Nanobody design against a YCII-related domain-containing protein from Dermacoccaceae

Target sequence: MAIFTVQYTYTDDDAGRDKLRAEHREYLSGQEGVLLSGPYLDYPAGALIVVRAEDEDALNTVMDADPFYREQLVAERVVREYKPVLGRQSAGFIEE

Starting nanobody, numbered sequentially along the chain: EVQLVESGGGTVQPGGSLRLSCEVSGTDVFIPREGWDRQAPGKQRELVATITLRDKAYYADSVKGRFAISRDKDKNTVYLEMNNLKPEDTAVYYCDVHWISRSTLEEANSWGQGTQVTVSS

Structure prediction before any mutation:
Amino acid sequence: MAIFTVQYTYTDDDAGRDKLRAEHREYLSGQEGVLLSGPYLDYPAGALIVVRAEDEDALNTVMDADPFYREQLVAERVVREYKPVLGRQSAGFIEE
Amino acid sequence: EVQLVESGGGTVQPGGSLRLSCEVSGTDVFIPREGWDRQAPGKQRELVATITLRDKAYYADSVKGRFAISRDKDKNTVYLEMNNLKPEDTAVYYCDVHWISRSTLEEANSWGQGTQVTVSS
């Protein structure tokens, strides 16, 4: 199992995301591999999502089904494999 | 939830100035971003300016150097100073905020009713 950072840059369709946010939150909460998700507070609007998956193809399958991505509300998605090394929460991530 | 009250729109000649105001109120919310969008007839709504909770401002290229966004935290008010106005700035201007509930951590965007800005000779 590997860990990935997924960075979303959203389109400016804030109303579209508001409409789908409950479905988006429910989808991500149902994914066992989603370890952390939250919005960036600056501009442009976006999110950091930390996901455990077998490989990048498995990761993309999960993320492609996210209502925000599926409905074209994400202008750019950047995926990078990641190793949490330090921090009070890192032990929960690095057991793979 | 937030409430937004916009003011300051109107009609001016090219080269003129206006200041838009947006009073923002809400209970139990955190507001990381506030700003202004506009929509001209037959065009898509576009971002004009946004200001973050750290007072960093971002502008559309079409308004850089002419428009300035600022915030008065004591009055819970966001301003858009519009200088050297051009006919292409004619639009309905909307105050917008992105907010997060402190209790539920649900997030949403809210917009005002819009205020007309008309730049014509």
């Amino acid at each position: 199992m590997a860990i990935f950072t997924v960075q979303y840059t959203y389109t400016d369709d804030d109303a579209g995301r508001d409409k789908l946010r409950a479905e988006h939150r429910e989808y991500l909460s149902g994914q066992e591999g989603v370890l952390l998700s939250g919005p960036y507070l600056d501009y442009p609007a976006g999110a950091l999502i930390v996901v455990r998956a077998e490989d990048e193809d498995a990761l993309n399958t999960v993320m492609d089904a996210d209502p925000f991505y599926r409905e074209q509300l994400v202008a750019e998605r950047v995926v990078r494999e990641y190793k949490p090394v330090l921090g009070r929460q890192s032990a929960g991530f690095i057991e793979e | 939830e937030v409430q937004l009250v916009e003011s300051g729109g109107g009609t001016v000649q090219p080269g003129g100035s206006l200041r838009l105001s947006c009073e923002v109120s809400g209970t139990d919310v955190f507001i990381p971003r506030e700003g202004w969008d506009r929509q001209a007839p037959g065009k898509q709504r576009e971002l004009v300016a946004t200001i973050t909770l750290r007072d960093k401002a971002y502008y559309a290229d079409s308004v850089k150097g002419r428009f300035a966004i600022s915030r008065d935290k004591d009055k819970n008010t966001v301003y858009l100073e519009m200088n050297n106005l051009k006919p292409e700035d004619t639009a309905v201007y909307y105050c917008d905020v992105h907010w997060i509930s402190r209790s539920t951590l649900e997030e949403a965007n809210s917009w005002g009713q819009g205020t007309q800005v008309t730049v014509s000779s």

All structures and binding effects described here were computed, and none has been tested in an experiment.

The first step, R33S in the binder's CDR1, was predicted to hinder binding severely. R33 had hydrogen-bonded to the backbone of target D42 and rested against D42, Y43 and A45. The serine variant could not be placed reliably on the target, which suggested that so short a side chain could not replace arginine's reach into this loop. The starting design remained the current lead.

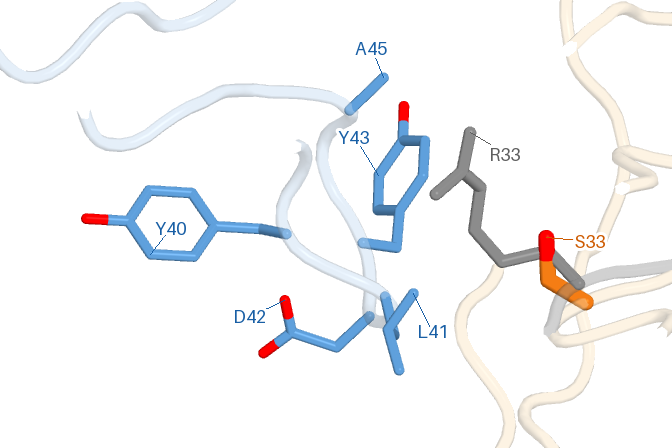
R33S laid onto the earlier pose near target D42, Y43 and A45, with the old side chain gray, the new one orange and target residues blue. These views use one predicted model apiece and draw its polar contacts as dashes; some don't hold up in repeat predictions, and the text doesn't count them.

The binder carrying I100M in CDR3 outperformed the current lead in predicted binding. Isoleucine had only grazed target P39 and L41, and methionine did the same. A flexible, unbranched side chain may have settled more easily beside these nonpolar residues, but the contacts did not explain the gain. I100M was carried forward.

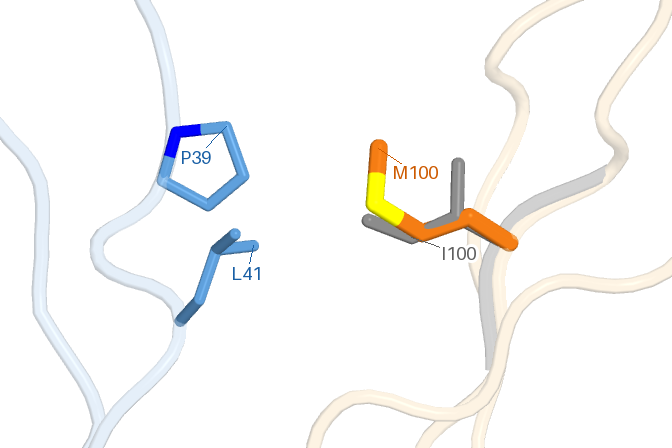
I100M beside target P39 and L41.

The next step, A108G in CDR3, was a predicted improvement on the current lead. Both alanine and glycine made only marginal contact with target D18 and R21, but their neighbors gained: the backbone of binder L105 now hydrogen-bonded to target R25, and binder E107 formed a salt bridge with that arginine. Glycine's backbone freedom probably let the loop turn toward R25. A108G joined I100M in the lead.

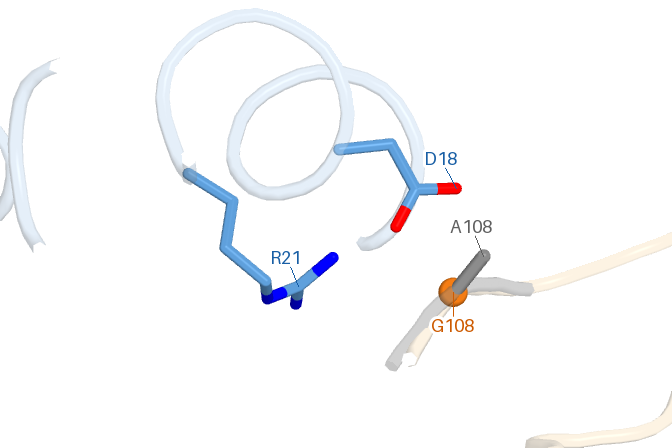
A108G beside target D18 and R21.

For this binder, F30L in CDR1 was predicted to be roughly binding-neutral. Phenylalanine had lain against target L41, whereas the smaller leucine only brushed it. Close contact from the ring therefore seemed to contribute little at this position. The lead kept F30.

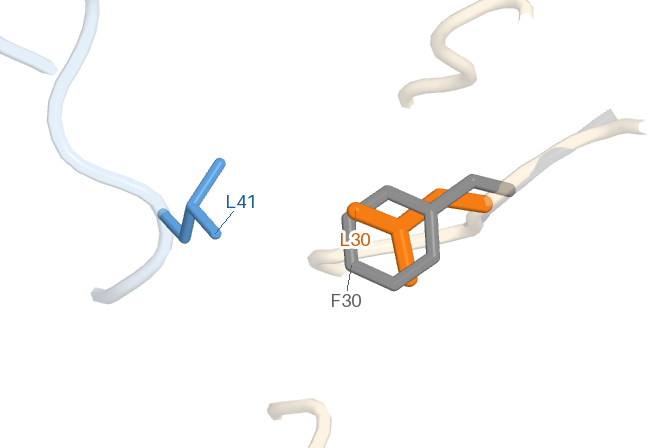
F30L beside target L41.

With N109G in CDR3, the binder fell far short of the current lead in modeled binding. N109 had nestled against target D14 and D18, hydrogen-bonding to D18 through both its backbone and its side chain. Glycine preserved only the backbone bond. An amide is a natural hydrogen donor to aspartate, and its removal likely accounted for the drop. N109 stayed.

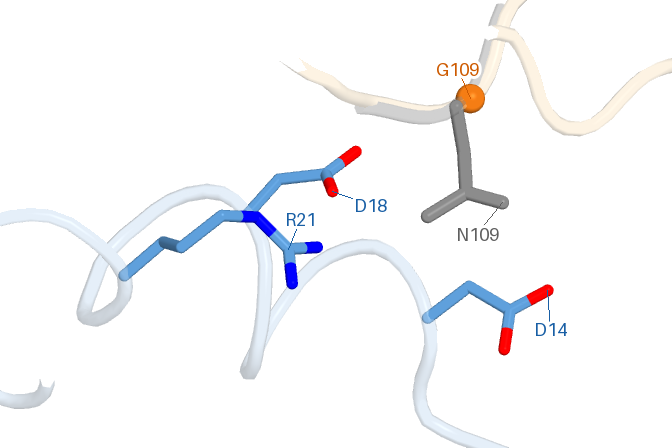
N109G near target D14, D18 and R21.

The CDR2 replacement T52K was a large predicted regression from the current lead. Threonine had sat against target D42, and with lysine the model found no dependable binding arrangement. A positive charge might seem to suit an aspartate, but the long side chain may have crowded the spot where binder R33 already met the target loop. T52 was retained.

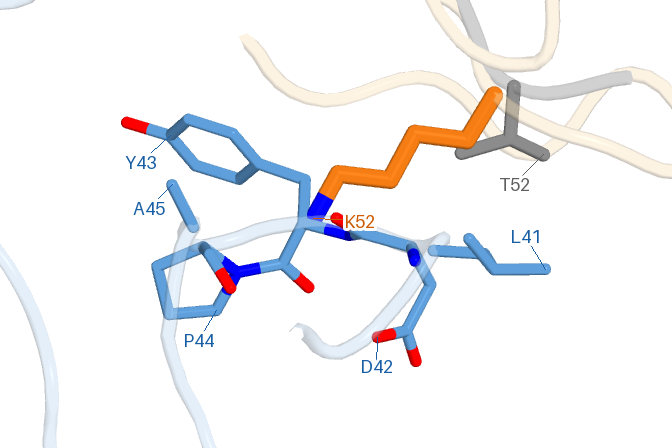
T52K laid onto the earlier pose near target L41, D42, Y43, P44 and A45.

Y58M, also in CDR2, was expected to hinder binding greatly. Methionine still touched target Y43, as tyrosine had, but binder R33 lost its own contact with Y43. A flat, rigid ring may have been needed to hold the target's tyrosine where the other binder residues could reach it. The replacement was dropped.

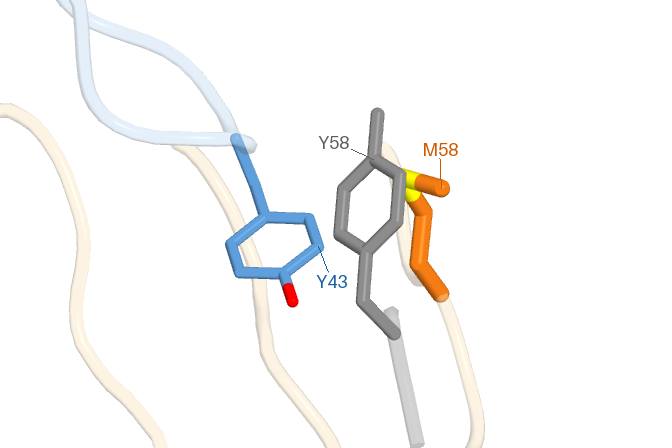
Y58M beside target Y43.

The binder with H98Y in CDR3 surpassed the current lead in computed binding. Histidine had made faint contact with target R21, and tyrosine made equally faint contact with target P39 instead. This small shift offered no clear explanation, although the larger residue may have helped support the CDR3 loop. H98Y was added to the lead alongside I100M and A108G.

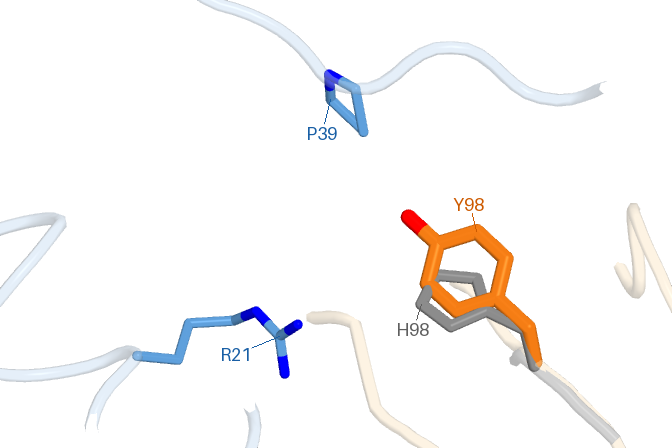
H98Y near target R21 and P39.

R33A marked a steep predicted decline from the current lead. Alanine could supply neither arginine's hydrogen bond to the target D42 backbone nor its broad contact with D42, Y43 and A45, and no trustworthy pose emerged. Small residues had now fared badly here whether polar or nonpolar, pointing to R33 as an anchor. It was kept.

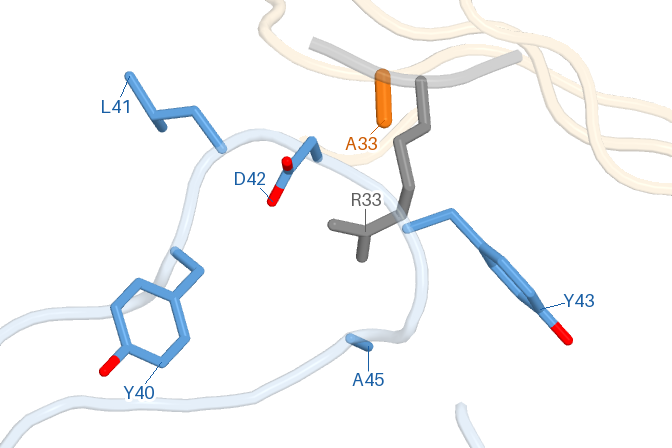
R33A near target L41, D42, Y43 and A45.

In CDR3, E107L was predicted to impair binding heavily. Glutamate had formed salt bridges with target R21 and R25, while leucine merely leaned on R21 and P39. The binder also lost the L105 backbone bond to R25, the R33 contact with target D42 and the N109 contact with target D14, and its D96 came close to the like-charged D14. Removing the charge pairing apparently unsettled the wider interface, and E107 stayed.

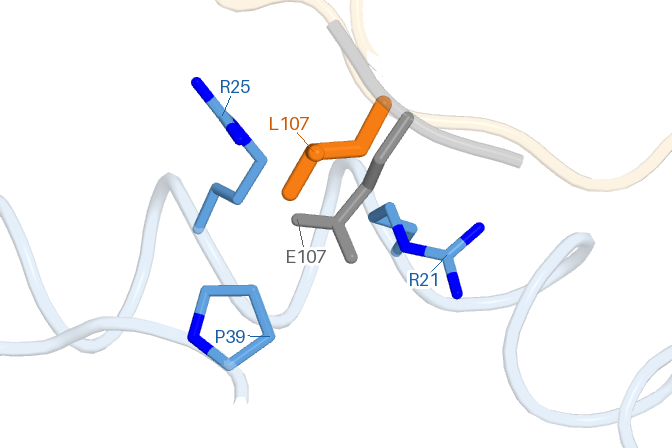
E107L near target R21, R25 and P39.

N109G, tried again now that the binder carried Y98, underperformed the current lead by a wide predicted margin. Once more the backbone bond to target D18 survived, while the side-chain bond and the close fit against D14 and D18 disappeared. This time binder W111 also lost touch with D14. The asparagine thus seemed important in both backgrounds and was retained.

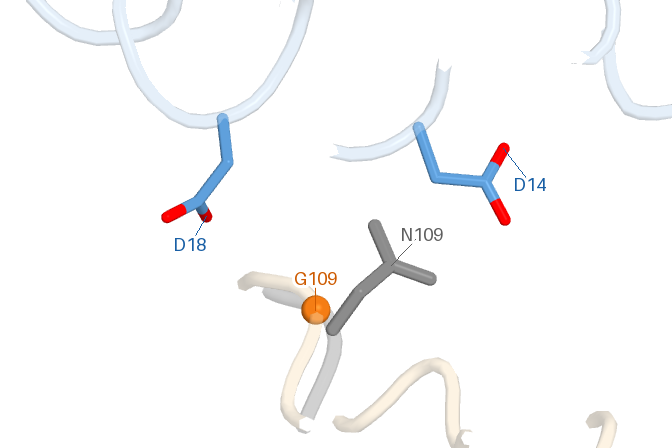
N109G beside target D14 and D18.

Y98F was a major step down from the current lead in predicted binding. Phenylalanine pressed more closely on target P39 than tyrosine had, yet the backbone of binder L105 lost its hydrogen bond to target R25. Since the residues differ only by a hydroxyl, that group may have helped position CDR3, although it had no evident bond to the target. The lead kept Y98.

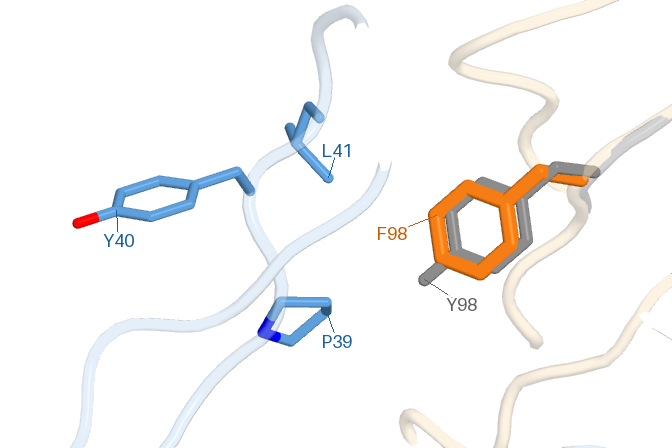
Y98F near target P39, Y40 and L41.

For this binder, G108R was computed to weaken binding. Arginine only skimmed target D18, forming no salt bridge, and lost glycine's light touch on R21. Binder M100 and E107 gained contact with target L41 and P39, respectively, but the L105 bond to target R25 vanished and binder D96 approached the like-charged target D14. That bond had also been absent with alanine, suggesting that the loop shape depended on glycine. G108 remained.

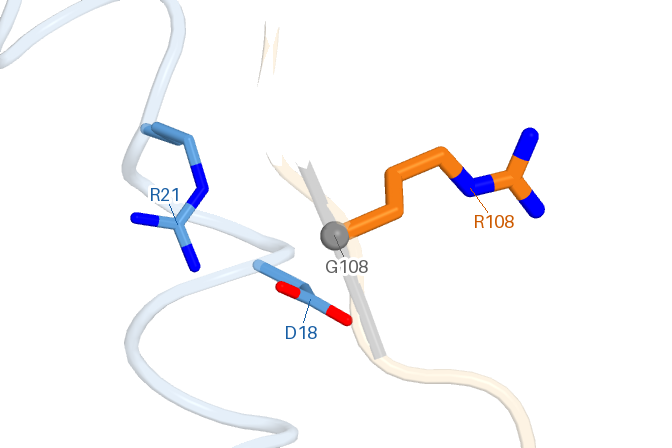
G108R beside target D18 and R21.

The binder carrying Y58F about matched the current lead in predicted binding. Phenylalanine lay against target Y43 just as tyrosine had, and binder E107 picked up some contact with target R25. Set beside the methionine result, this implied that the aromatic ring mattered at position 58 and the hydroxyl was dispensable. With no clear gain, the lead kept Y58.

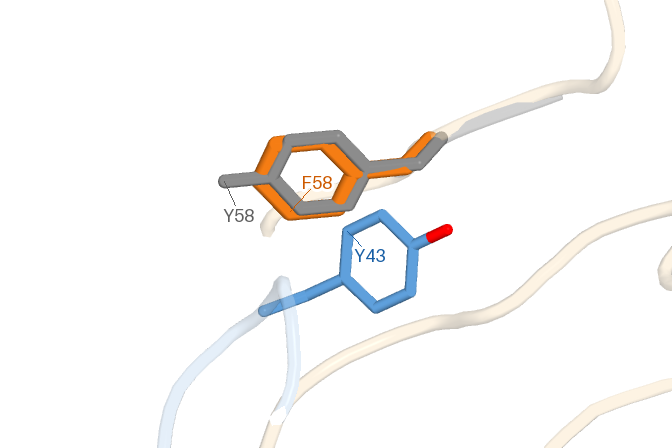
Y58F beside target Y43.

E107N was a predicted regression from the current lead. Asparagine stayed against target R21, bonded to it through the backbone and also hydrogen-bonded to target R25, but the salt bridges were gone. The decline was milder than with leucine, so neutral hydrogen bonds appeared to make up for part of the missing charge. The glutamate was kept.

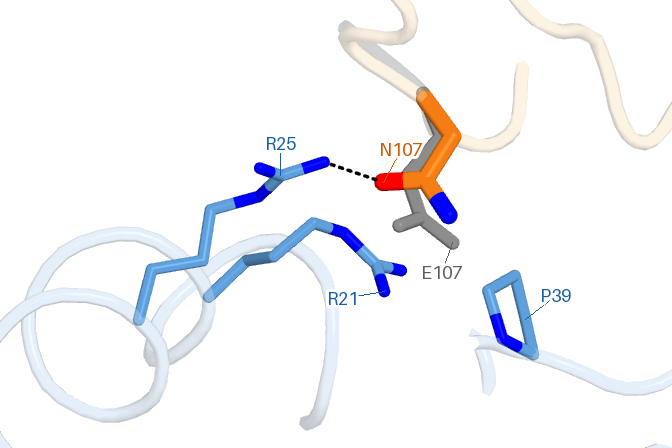
E107N near target R21, R25 and P39.

In CDR1, P32L was predicted to hinder binding sharply. Leucine touched target L41 as proline had, but the neighboring binder R33 lost close contact with target D42. Binder E107 gained a backbone bond to target R21 and contact with P39, while its salt bridge to R25 and the L105 bond to R25 both broke. Proline's rigid backbone may have been setting the position of R33 and, indirectly, of the whole binder. P32 stayed.

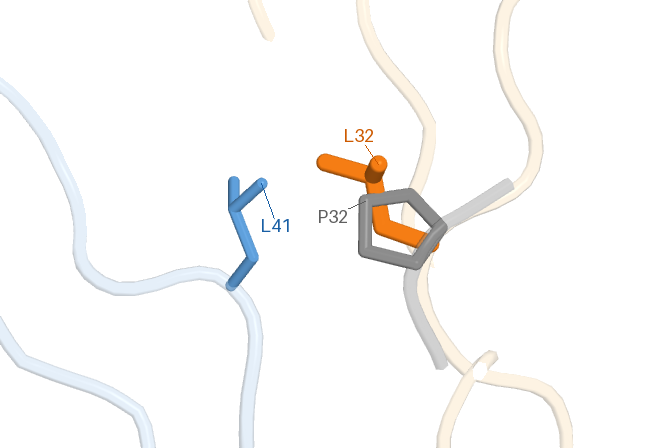
P32L beside target L41.

With P32M, the binder also trailed far behind the current lead in modeled binding. Methionine maintained the contact with target L41, and binder E107 again gained a backbone bond to R21 and contact with P39. However, binder R33 no longer fitted closely against target D42 or A45. Both replacements had disturbed R33, supporting the idea that proline mattered for loop shape more than for nonpolar contact. P32M was not adopted.

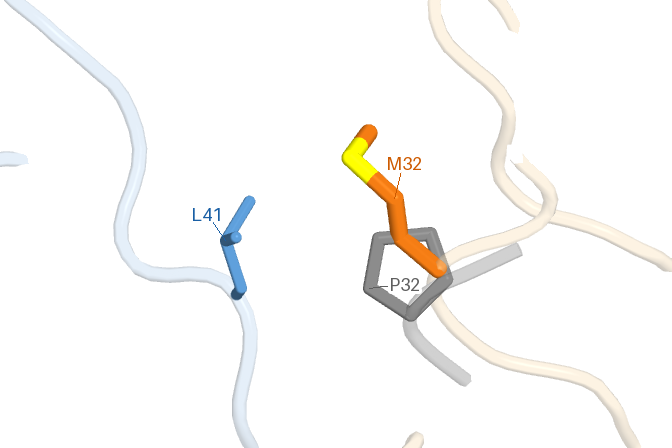
P32M beside target L41.

E107W was a large predicted setback relative to the current lead. Tryptophan settled against target P39 and L41, giving up glutamate's salt bridges to R21 and R25. Binder E106 took over a salt bridge to R25 and binder N109 hydrogen-bonded to R21, but the L105 bond to R25 was lost, as were the R33 contact with target D42 and the N109 contact with target D14. Added bulk and substitute polar contacts evidently did not compensate, and E107 was retained.

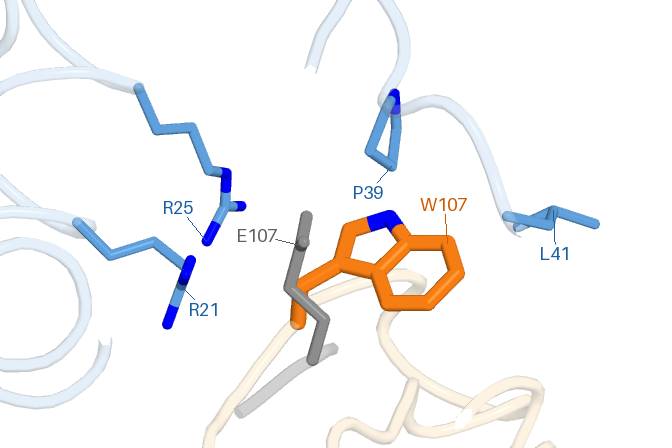
E107W near target R21, R25, P39 and L41.

The best design overall combined I100M, A108G and H98Y, all in CDR3. It was predicted to bind far better than the starting nanobody, and its interface was modeled with confidence.

Final sequence: EVQLVESGGGTVQPGGSLRLSCEVSGTDVFIPREGWDRQAPGKQRELVATITLRDKAYYADSVKGRFAISRDKDKNTVYLEMNNLKPEDTAVYYCDVYWMSRSTLEEGNSWGQGTQVTVSS

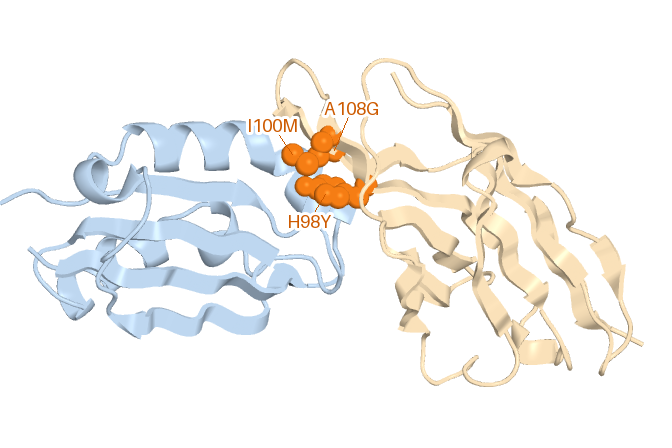
The whole final complex, with the target pale blue, the binder pale orange and the side chains that differ from the start as orange spheres.

Taken together, the predictions favored a binder that held both the target's L41 to A45 loop and its charged helical residues. On the loop side, they favored arginine at binder position 33 to bond with the D42 backbone, proline at 32, a compact threonine over lysine at 52, and an aromatic ring at 58 against target Y43. Position 30 accepted either phenylalanine or leucine beside target L41. Binder L47 and T50 also contacted Y43, and W111 lay against target D14 and A15, but these were never varied.

On the helical side, the predictions favored a negatively charged glutamate at binder position 107 for target R21 and R25, and asparagine at 109 to hydrogen-bond with target D18. Glycine at 108 appeared to let the binder's L105 backbone reach R25, and tyrosine at 98 and methionine at 100 were preferred despite little direct contact. The changes to avoid, by these predictions, were shortening R33 or N109, exchanging P32 or G108 for larger residues, removing the ring at 58 or the hydroxyl at 98, and neutralizing E107, especially with a nonpolar side chain.